# Sequence changes in a minibinder against a TMhelix containing protein

The target was a TMhelix containing protein from unclassified Caudoviricetes.

Target sequence: MKKLLIALMAAASFTAQADSIYFGGWSNHLSGSTDKTGYEYNEKHDLIALEYKQVFVGTMINSYDTRSYVLGYCFEPLSTKYVDFKILAGAVHGYEKHQNDILRMGSLNGFIAPAVELNTPYVKPVVMLFGEAVTLTFKYEF

Starting binder sequence: DEEEEETLKALAKVERYARKNGNRRLLATAEAMERLVKSGKFSFQIAIFASLLGEAVEEEEEDN

Predicted starting complex, target first:
Amino acid sequence: MKKLLIALMAAASFTAQADSIYFGGWSNHLSGSTDKTGYEYNEKHDLIALEYKQVFVGTMINSYDTRSYVLGYCFEPLSTKYVDFKILAGAVHGYEKHQNDILRMGSLNGFIAPAVELNTPYVKPVVMLFGEAVTLTFKYEF
Amino acid sequence: DEEEEETLKALAKVERYARKNGNRRLLATAEAMERLVKSGKFSFQIAIFASLLGEAVEEEEEDN
């Protein structure tokens, strides 16, 4: 009871404080359109994620057509006039072991993804590299 | 191999830039990537990101 209530209060506080939203998500795998077993990757992810002080939480349809949930941190080692260089790191739920065995902890996988964010007004394109998947998403800063 | 060496060269440029400019976050990032490469955990992601960072820091130095 207390742990569930604390989790709900934390989630509500994060949502109220969020400073950005990510949406969209379209990917292409650099080594080809299928995995080793011939599975045709899903390339349209319908990402929705909220970010507050570099922490993000979100959900998407992964490359195996399954609902994934992500929790991570957005680190920014270098910012330039036109482009910000970022590293996204965290945990994702929604893969089976044979689909993703990287940094596997039970039903979770760790991820580290380099990213570049264009410093455009209003909606910012973000290009991320998850393994071999080059992924375009869009960010809106409140 | 050659890809690994090119990555380490790019990271060395980034480290020099980060030290010169007092950018501790960038320095820690480049050093962590270097350790991953040297420990045999080299990845195509590290190669690409190191290359992009190397080009970016060179461009930043030219603007100064």
């Amino acid at each position: 009871m207390k742990k569930l209530l604390i989790a709900l209060m934390a989630a509500a506080s994060f949502t109220a404080q969020a400073d950005s939203i990510y949406f969209g998500g379209w990917s292409n795998h650099l080594s080809g359109s299928t995995d080793k077993t011939g599975y045709e990757y899903n390339e349209k992810h319908d990402l929705i994620a909220l970010e507050y002080k570099q922490v993000f939480v979100g959900t998407m349809i992964n490359s195996y057509d399954t609902r994934s949930y992500v929790l991570g941190y957005c680190f920014e080692p270098l910012s330039t006039k036109y482009v910000d260089f970022k590293i996204l790191a965290g945990a994702v739920h929604g893969y089976e072991k044979h689909q993703n065995d990287i940094l596997r902890m039970g039903s979770l996988n760790g991820f580290i993804a380099p990213a570049v964010e264009l410093n455009t007004p209003y909606v910012k394109p973000v290009v991320m590299l998850f393994g071999e998947a080059v992924t375009l998403t869009f960010k809106y800063e409140f | 191999d050659e890809e690994e060496e090119e990555t380490l060269k790019a990271l060395a440029k980034v480290e020099r830039y980060a030290r010169k400019n007092g950018n501790r976050r960038l320095l820690a990032t480049a050093e962590a990537m270097e350790r991953l490469v040297k420990s045999g955990k080299f990845s195509f992601q590290i190669a690409i990101f190191a290359s992009l960072l190397g080009e970016a820091v060179e461009e930043e130095e030219e603007d100064n």

All structures and effects on binding described here were computed predictions, plausible but not measured.

## Variant 1: alanine in place of Thr29, isoleucine in place of Phe49

In the starting binder, the first parent sequence, Thr29 in helix 2 rested on target Pro77. Phe49 in helix 3 lay against target Phe85, Ile87 and Pro114. When both changes were made, predicted binding fell sharply, and they were discarded.

The variant could not be placed reliably on the target. Losing a broad aromatic ring from a hydrophobic patch was a plausible cause, although neither change was tested alone.

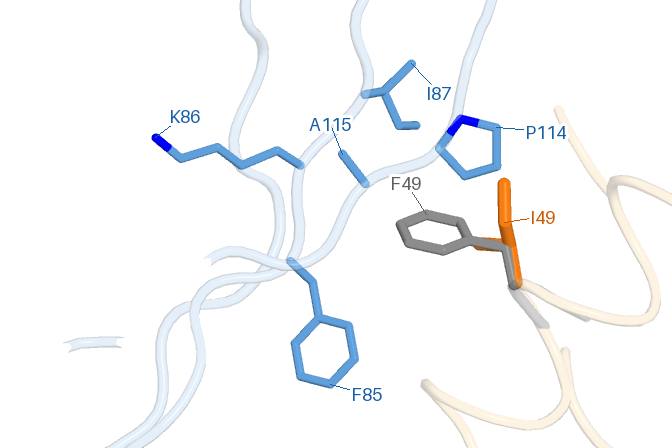
Isoleucine (orange) in place of Phe49 (gray), overlaid on the parent pose, with target residues in blue, including Phe85, Ile87 and Pro114. The close-ups each come from a single predicted structure, whose polar contacts are dashed; only those that persist from model to model count as bonds in the text.

## Variant 2: isoleucine in place of Phe44

Binder Phe44, early in helix 3, contacted target Leu30, Leu129 and Glu132. In silico, isoleucine at this position lowered affinity, and the parent sequence was kept.

Ile44 only grazed target Leu30. The smaller, branched side chain probably could not span the surface that the ring had covered.

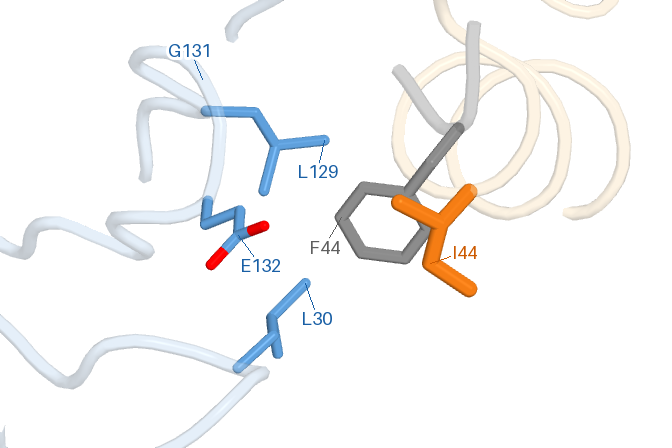
Isoleucine in place of Phe44, with target Leu30, Leu129, Gly131 and Glu132.

## Variant 3: glutamine in place of Leu26

Leu26 in binder helix 2 sat against target Pro77 and Leu78. In this binder, glutamine was predicted to reduce binding greatly and was not retained.

No dependable bound arrangement emerged. Glutamine is close to leucine in size, so the likely problem was a polar amide facing two nonpolar loop residues.

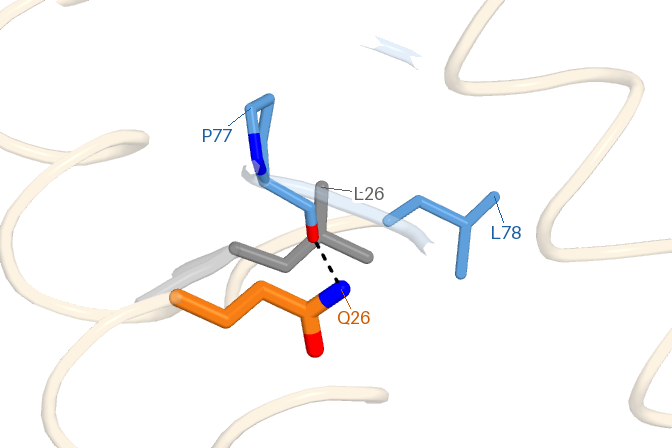
Glutamine in place of Leu26, with target Pro77 and Leu78.

## Variant 4: glutamate in place of Arg24

Arg24 in binder helix 2 had no persistent contact with the target. The computed effect of reversing its charge was probably neutral, and the parent sequence stood.

Glu24 also stayed clear of the target, which may explain why either charge was tolerated.

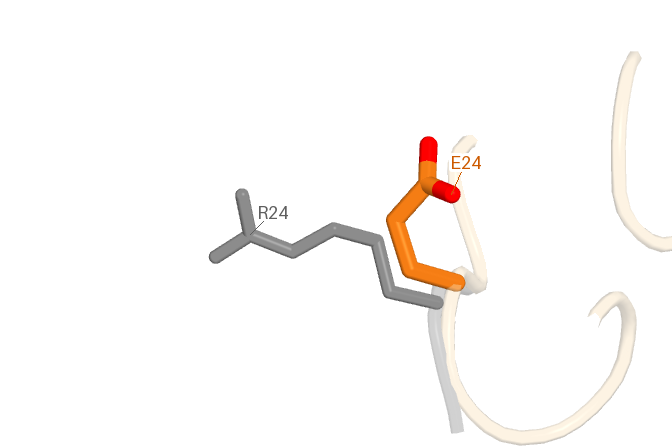
Glutamate in place of Arg24, with no target residue near enough to draw.

## Variant 5: methionine in place of Glu3

Glu3, near the start of binder helix 1, lay outside the interface. The methionine variant was expected to bind the target less well and was dropped.

Met3 formed no lasting contact either, so the interface offered no explanation for the loss.

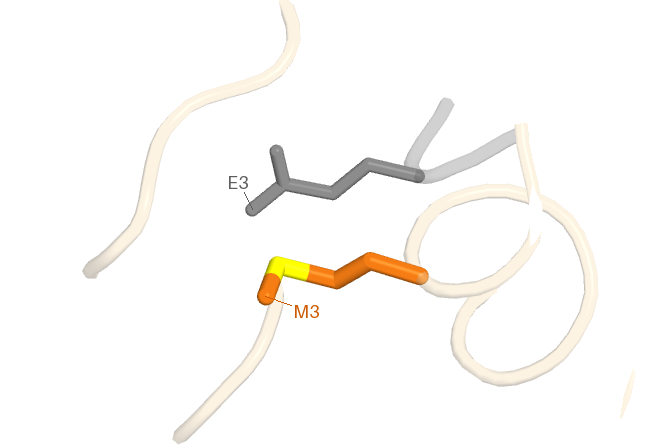
Methionine in place of Glu3, with no target residue within drawing range.

## Variant 6: asparagine in place of Arg25 and Ile48, glutamate in place of Phe49, alanine in place of Leu52

Arg25 in binder helix 2 leaned on target Phe75. In helix 3, Ile48 met target Leu129, Phe49 covered target Phe85, Ile87 and Pro114, and Leu52 brushed target Phe85. With these changes made, modelled binding dropped steeply, and none was kept.

The variant had no credible docked position. Placing an amide and a charge against hydrophobic strand residues was probably costly, but the individual effects could not be separated.

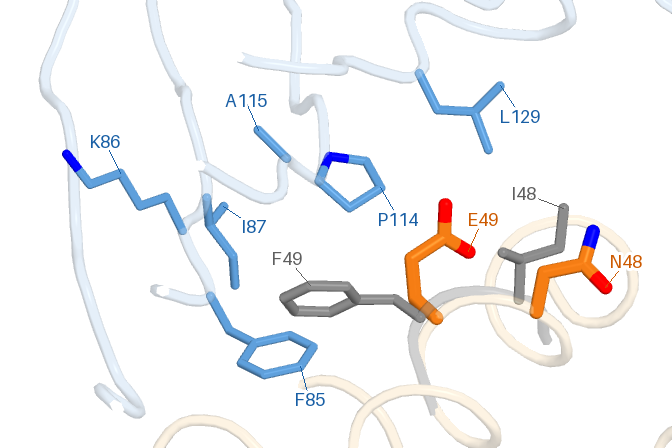
Glutamate in place of Phe49 and asparagine in place of Ile48, overlaid on the parent pose beside target Phe85, Ile87, Pro114 and Leu129.

## Variant 7: arginine in place of Lys41, isoleucine in place of Phe44, valine in place of Ile48 and Glu55

Binder Phe44 touched target Leu30, Leu129 and Glu132, and Ile48 shared target Leu129. Lys41 in a binder loop and Glu55 in helix 3 had no steady partners on the target. In silico, the combination lowered affinity, and it was set aside.

Val48 still reached target Leu129, whereas Ile44 retained only target Leu30. Arg41 and Val55 remained out of contact. The change at position 44 was the likeliest cause, since it had been unfavorable alone.

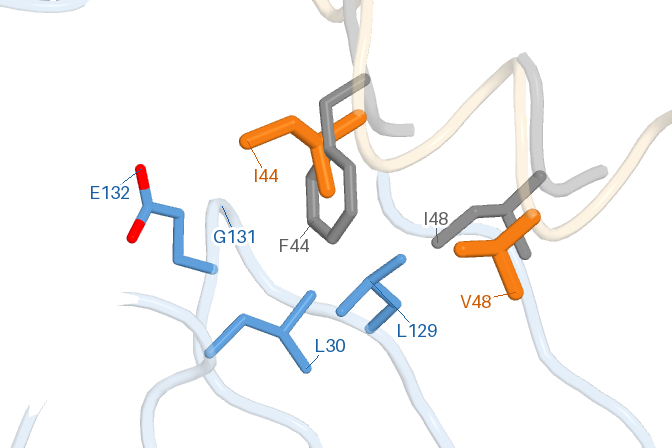
Isoleucine in place of Phe44 and valine in place of Ile48, with target Leu30, Leu129, Gly131 and Glu132.

## Variant 8: glutamine in place of Leu26, arginine in place of Gln45

Binder Leu26 contacted target Pro77 and Leu78. Gln45 in helix 3 hydrogen-bonded to the backbone of target Ile112 and Leu129 while fitting against target Pro114, Leu129 and Gly131. In this binder, the pair was predicted to weaken binding severely and was rejected.

No reliable complex was obtained. Gln26 alone had already caused a large loss, so the effect of arginine remained unknown, although its length and charge seemed poorly suited to the site.

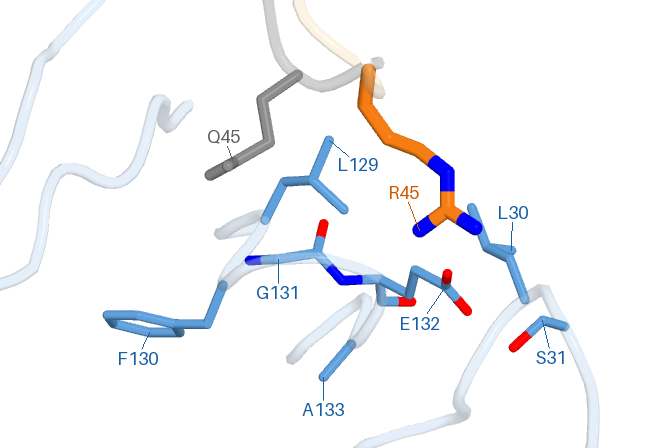
Arginine in place of Gln45, overlaid on the parent pose near target Leu30, Leu129, Phe130, Gly131 and Glu132.

## Variant 9: valine in place of Leu53

Leu53 in binder helix 3 bridged target Leu78, in a loop, and target Phe85, in a strand. The computed effect of valine was a probable large impairment, and leucine was retained.

The position of the binder became uncertain. Valine is also hydrophobic, so its shorter reach or weaker preference for helices may have been responsible.

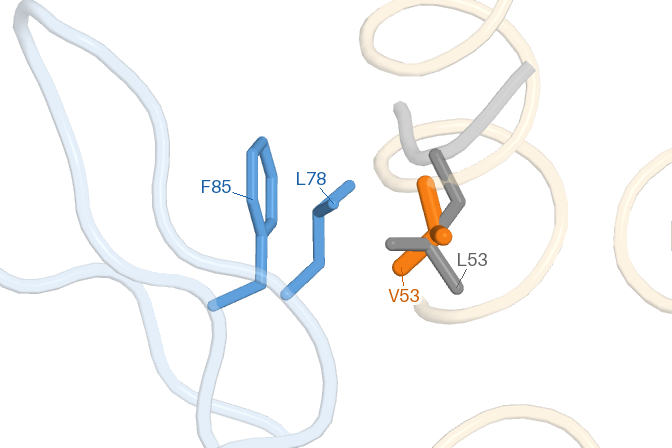
Valine in place of Leu53, with target Leu78 and Phe85.

## Variant 10: histidine in place of Glu2, glutamate in place of Arg24, valine in place of Ile48, alanine in place of Gly54

Binder Ile48 lay on target Leu129, while Glu2, Arg24 and Gly54, in helices 1, 2 and 3 respectively, made no sustained target contact. This variant was expected to bind better and became the parent sequence.

Val48 preserved the contact with target Leu129, and the other new residues added none. Alanine favors helices more than glycine does and may have steadied helix 3, but no single change could be credited.

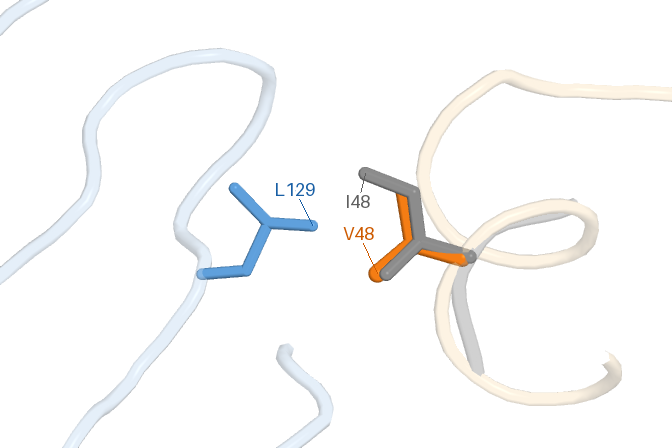
Valine in place of Ile48, with target Leu129.

## Variant 11: tryptophan in place of Arg25 and Phe44, tyrosine in place of Phe49, aspartate in place of Leu52

In the new parent sequence, Arg25 hydrogen-bonded to the backbone of target Glu76 and touched target Pro77. Phe44 met target Leu30 and Leu129, Phe49 covered target Phe85, Ile87 and Pro114, and Leu52 skimmed target Phe85 and Val116. Once the changes were made, predicted binding went far down, and they were abandoned.

No trustworthy binding mode was found. Crowding by larger rings, or a hydroxyl and a carboxylate near nonpolar surface, could have contributed.

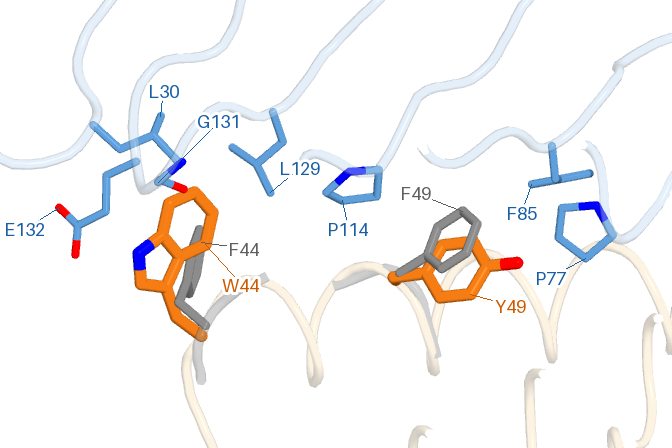
Tyrosine in place of Phe49 and tryptophan in place of Phe44, overlaid on the parent pose with target Leu30, Phe85, Pro114 and Leu129.

## Variant 12: isoleucine in place of Leu11, leucine in place of Glu31, arginine in place of Lys41, proline in place of Glu55

These binder residues lay in helix 1, helix 2, a loop and helix 3, respectively, and none consistently touched the target. In silico, the changes raised affinity, and all were carried into the parent sequence.

The new residues also lay outside the interface, so contacts did not account for the gain. Proline usually disrupts helices, and its acceptance within this group did not show that it was helpful itself.

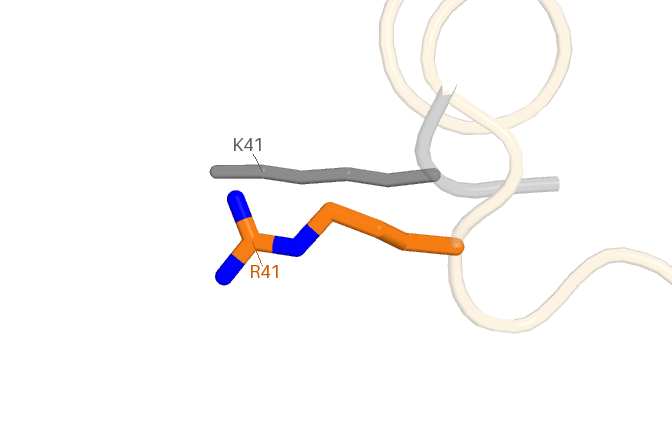
Arginine in place of Lys41, with no target residue close enough to show.

## Variant 13: lysine in place of Tyr17, histidine in place of Arg25, alanine in place of Leu26, glutamate in place of Gln45

Tyr17 in binder helix 1 grazed target Leu78. Arg25 touched target Phe75 and bonded to the backbone of target Glu76, and Leu26 rested on target Pro77 and Leu78. Gln45 held its hydrogen bonds to the backbone of target Ile112 and Leu129. In this binder, the set greatly reduced modelled binding and was not adopted.

The complex could not be predicted with confidence. Ala26 probably left a packing gap, and charged glutamate cannot donate hydrogen bonds as glutamine does, but neither effect was isolated.

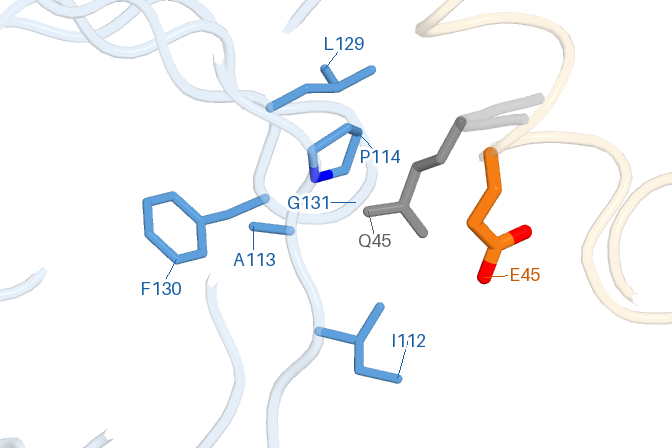
Glutamate in place of Gln45, overlaid on the parent pose with target Ile112, Pro114, Leu129 and Gly131.

## Variant 14: isoleucine in place of Leu26 and Leu53, phenylalanine in place of Leu52, glutamine in place of Glu60

Binder Leu26 contacted target Pro77 and Leu78. Along helix 3, Leu52 lightly touched target Phe85 and Val116, Leu53 met target Leu78 and Phe85, and Glu60 lay against target Thr80. The prediction was a probable severe impairment, leaving the parent sequence unchanged.

No convincing placement resulted. Like the valine tried at position 53, isoleucine branches next to the backbone, which suggested that shape mattered, although the other changes may have contributed.

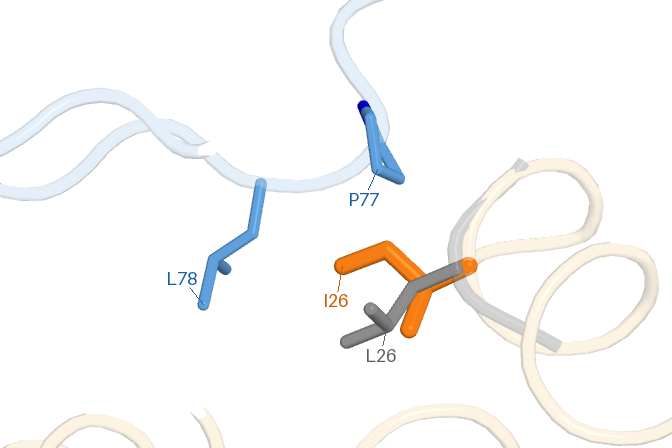
Isoleucine in place of Leu26, overlaid on the parent pose with target Pro77 and Leu78.

## Variant 15: alanine in place of Gln45

Binder Gln45 bonded to the backbone of target Ile112 and Leu129 and nestled against target Pro114, Leu129 and Gly131. The alanine variant was expected to bind far more weakly and was discarded.

Ala45 still touched target Pro114 and Leu129, but the hydrogen bonds and the contact with target Gly131 were gone. The amide therefore appeared to provide an anchor that a small nonpolar side chain could not replace.

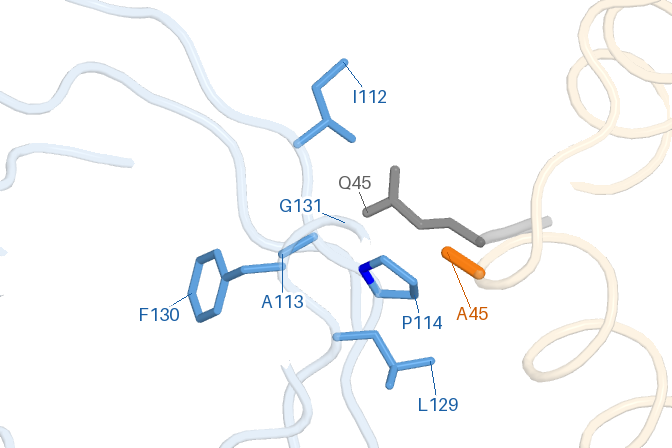
Alanine in place of Gln45, with target Ile112, Pro114, Leu129 and Gly131.

## Variant 16: arginine in place of Glu62

Glu62, at the acidic end of binder helix 3, had no regular target contact. When arginine was introduced, predicted binding went up, and the change joined the parent sequence.

Arg62 gained no contact that would explain this. It may have eased repulsion among the neighboring glutamates of the binder.

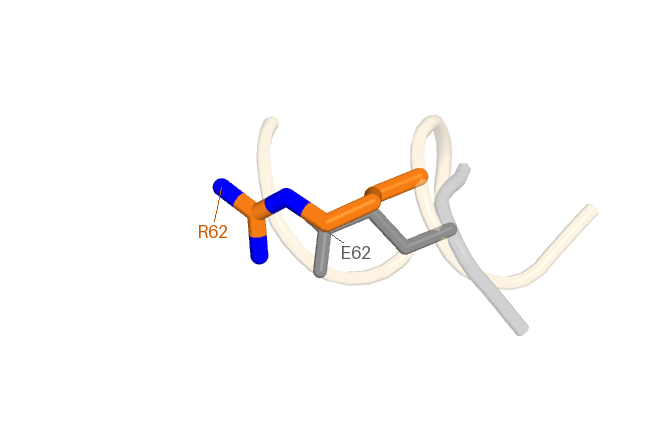
Arginine in place of Glu62, with no target residue near enough to appear.

## Variant 17: phenylalanine in place of Ala28, glutamine in place of Glu59

Neither Ala28 in binder helix 2 nor Glu59 in helix 3 engaged the target steadily. In silico, the pair increased affinity, and this variant became the parent sequence.

Phe28 and Gln59 likewise made no stable target contact, so the source of the gain was unresolved.

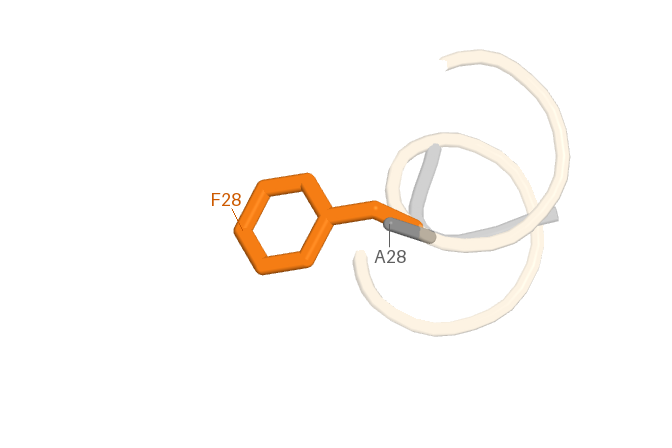
Phenylalanine in place of Ala28, with no target residue in drawing range.

## Variant 18: tryptophan in place of Phe42

In the parent sequence, Phe42 in the loop before helix 3 rested on target Ile112. In this binder, tryptophan left predicted binding about the same and was not adopted.

Trp42 kept the same contact, suggesting that the site had room for a larger ring but gained little from it.

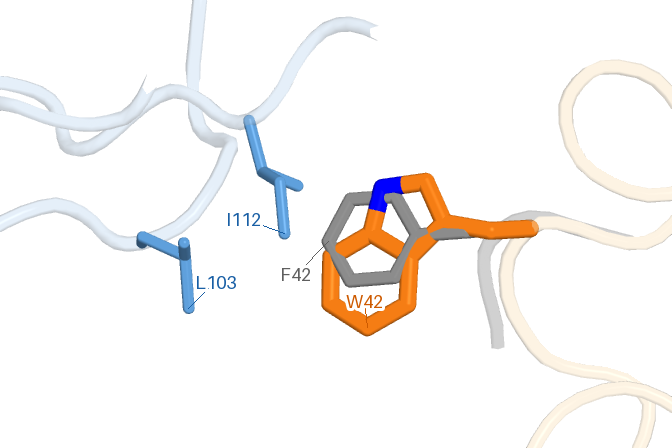
Tryptophan in place of Phe42, with target Leu103 and Ile112.

## Final design and target preferences

Variant 17 was the best design overall, with a confidently modelled interface and far better predicted binding than the starting binder.

Final binder sequence: DHEEEETLKAIAKVERYARKNGNERLLFTALAMERLVKSGRFSFQIAVFASLLAPAVEQEERDN

It carried His2, Glu24, Val48 and Ala54 from variant 10; Ile11, Leu31, Arg41 and Pro55 from variant 12; Arg62 from variant 16; and Phe28 and Gln59 from variant 17. Of these, only Val48 steadily touched the target.

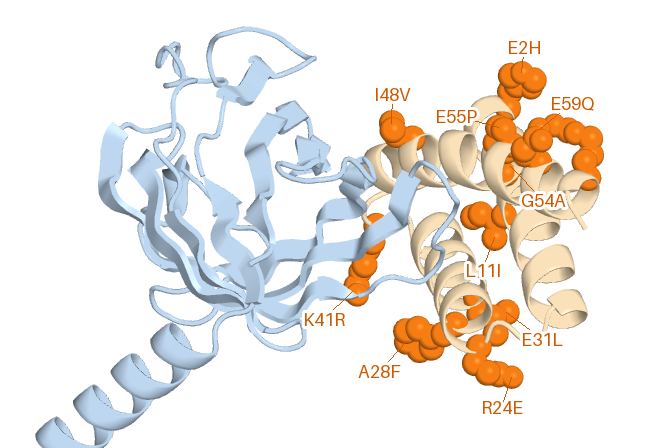
The final complex, with the target pale blue, the binder pale orange and side chains that differ from the start as orange spheres.

The predictions favored a largely hydrophobic binder face with a polar anchor, Gln45, bonded to the backbone of target Ile112 and Leu129. Single changes supported keeping that glutamine, along with Leu26 against target Pro77 and Leu78, Leu53 against target Leu78 and Phe85, and Phe44 across target Leu30, Leu129 and Glu132. Phe49 on target Phe85, Ile87 and Pro114 also appeared important, although it was changed only in combinations.

Binder position 48 accommodated isoleucine or valine, and position 42 phenylalanine or tryptophan. The interface was completed by Asn23, bonded to the backbone of target Pro77, and by Thr29, Ala56 and Glu60 against target Pro77, Phe85 and Thr80, respectively. None of these four was tested alone.

The predictions argued against removing the amide at position 45, making position 26 polar, or placing smaller, branched side chains at positions 44 and 53. Combinations that put acidic residues at positions 49 or 52 also fared poorly. The favored designs preserved the contact face and differed mainly outside it.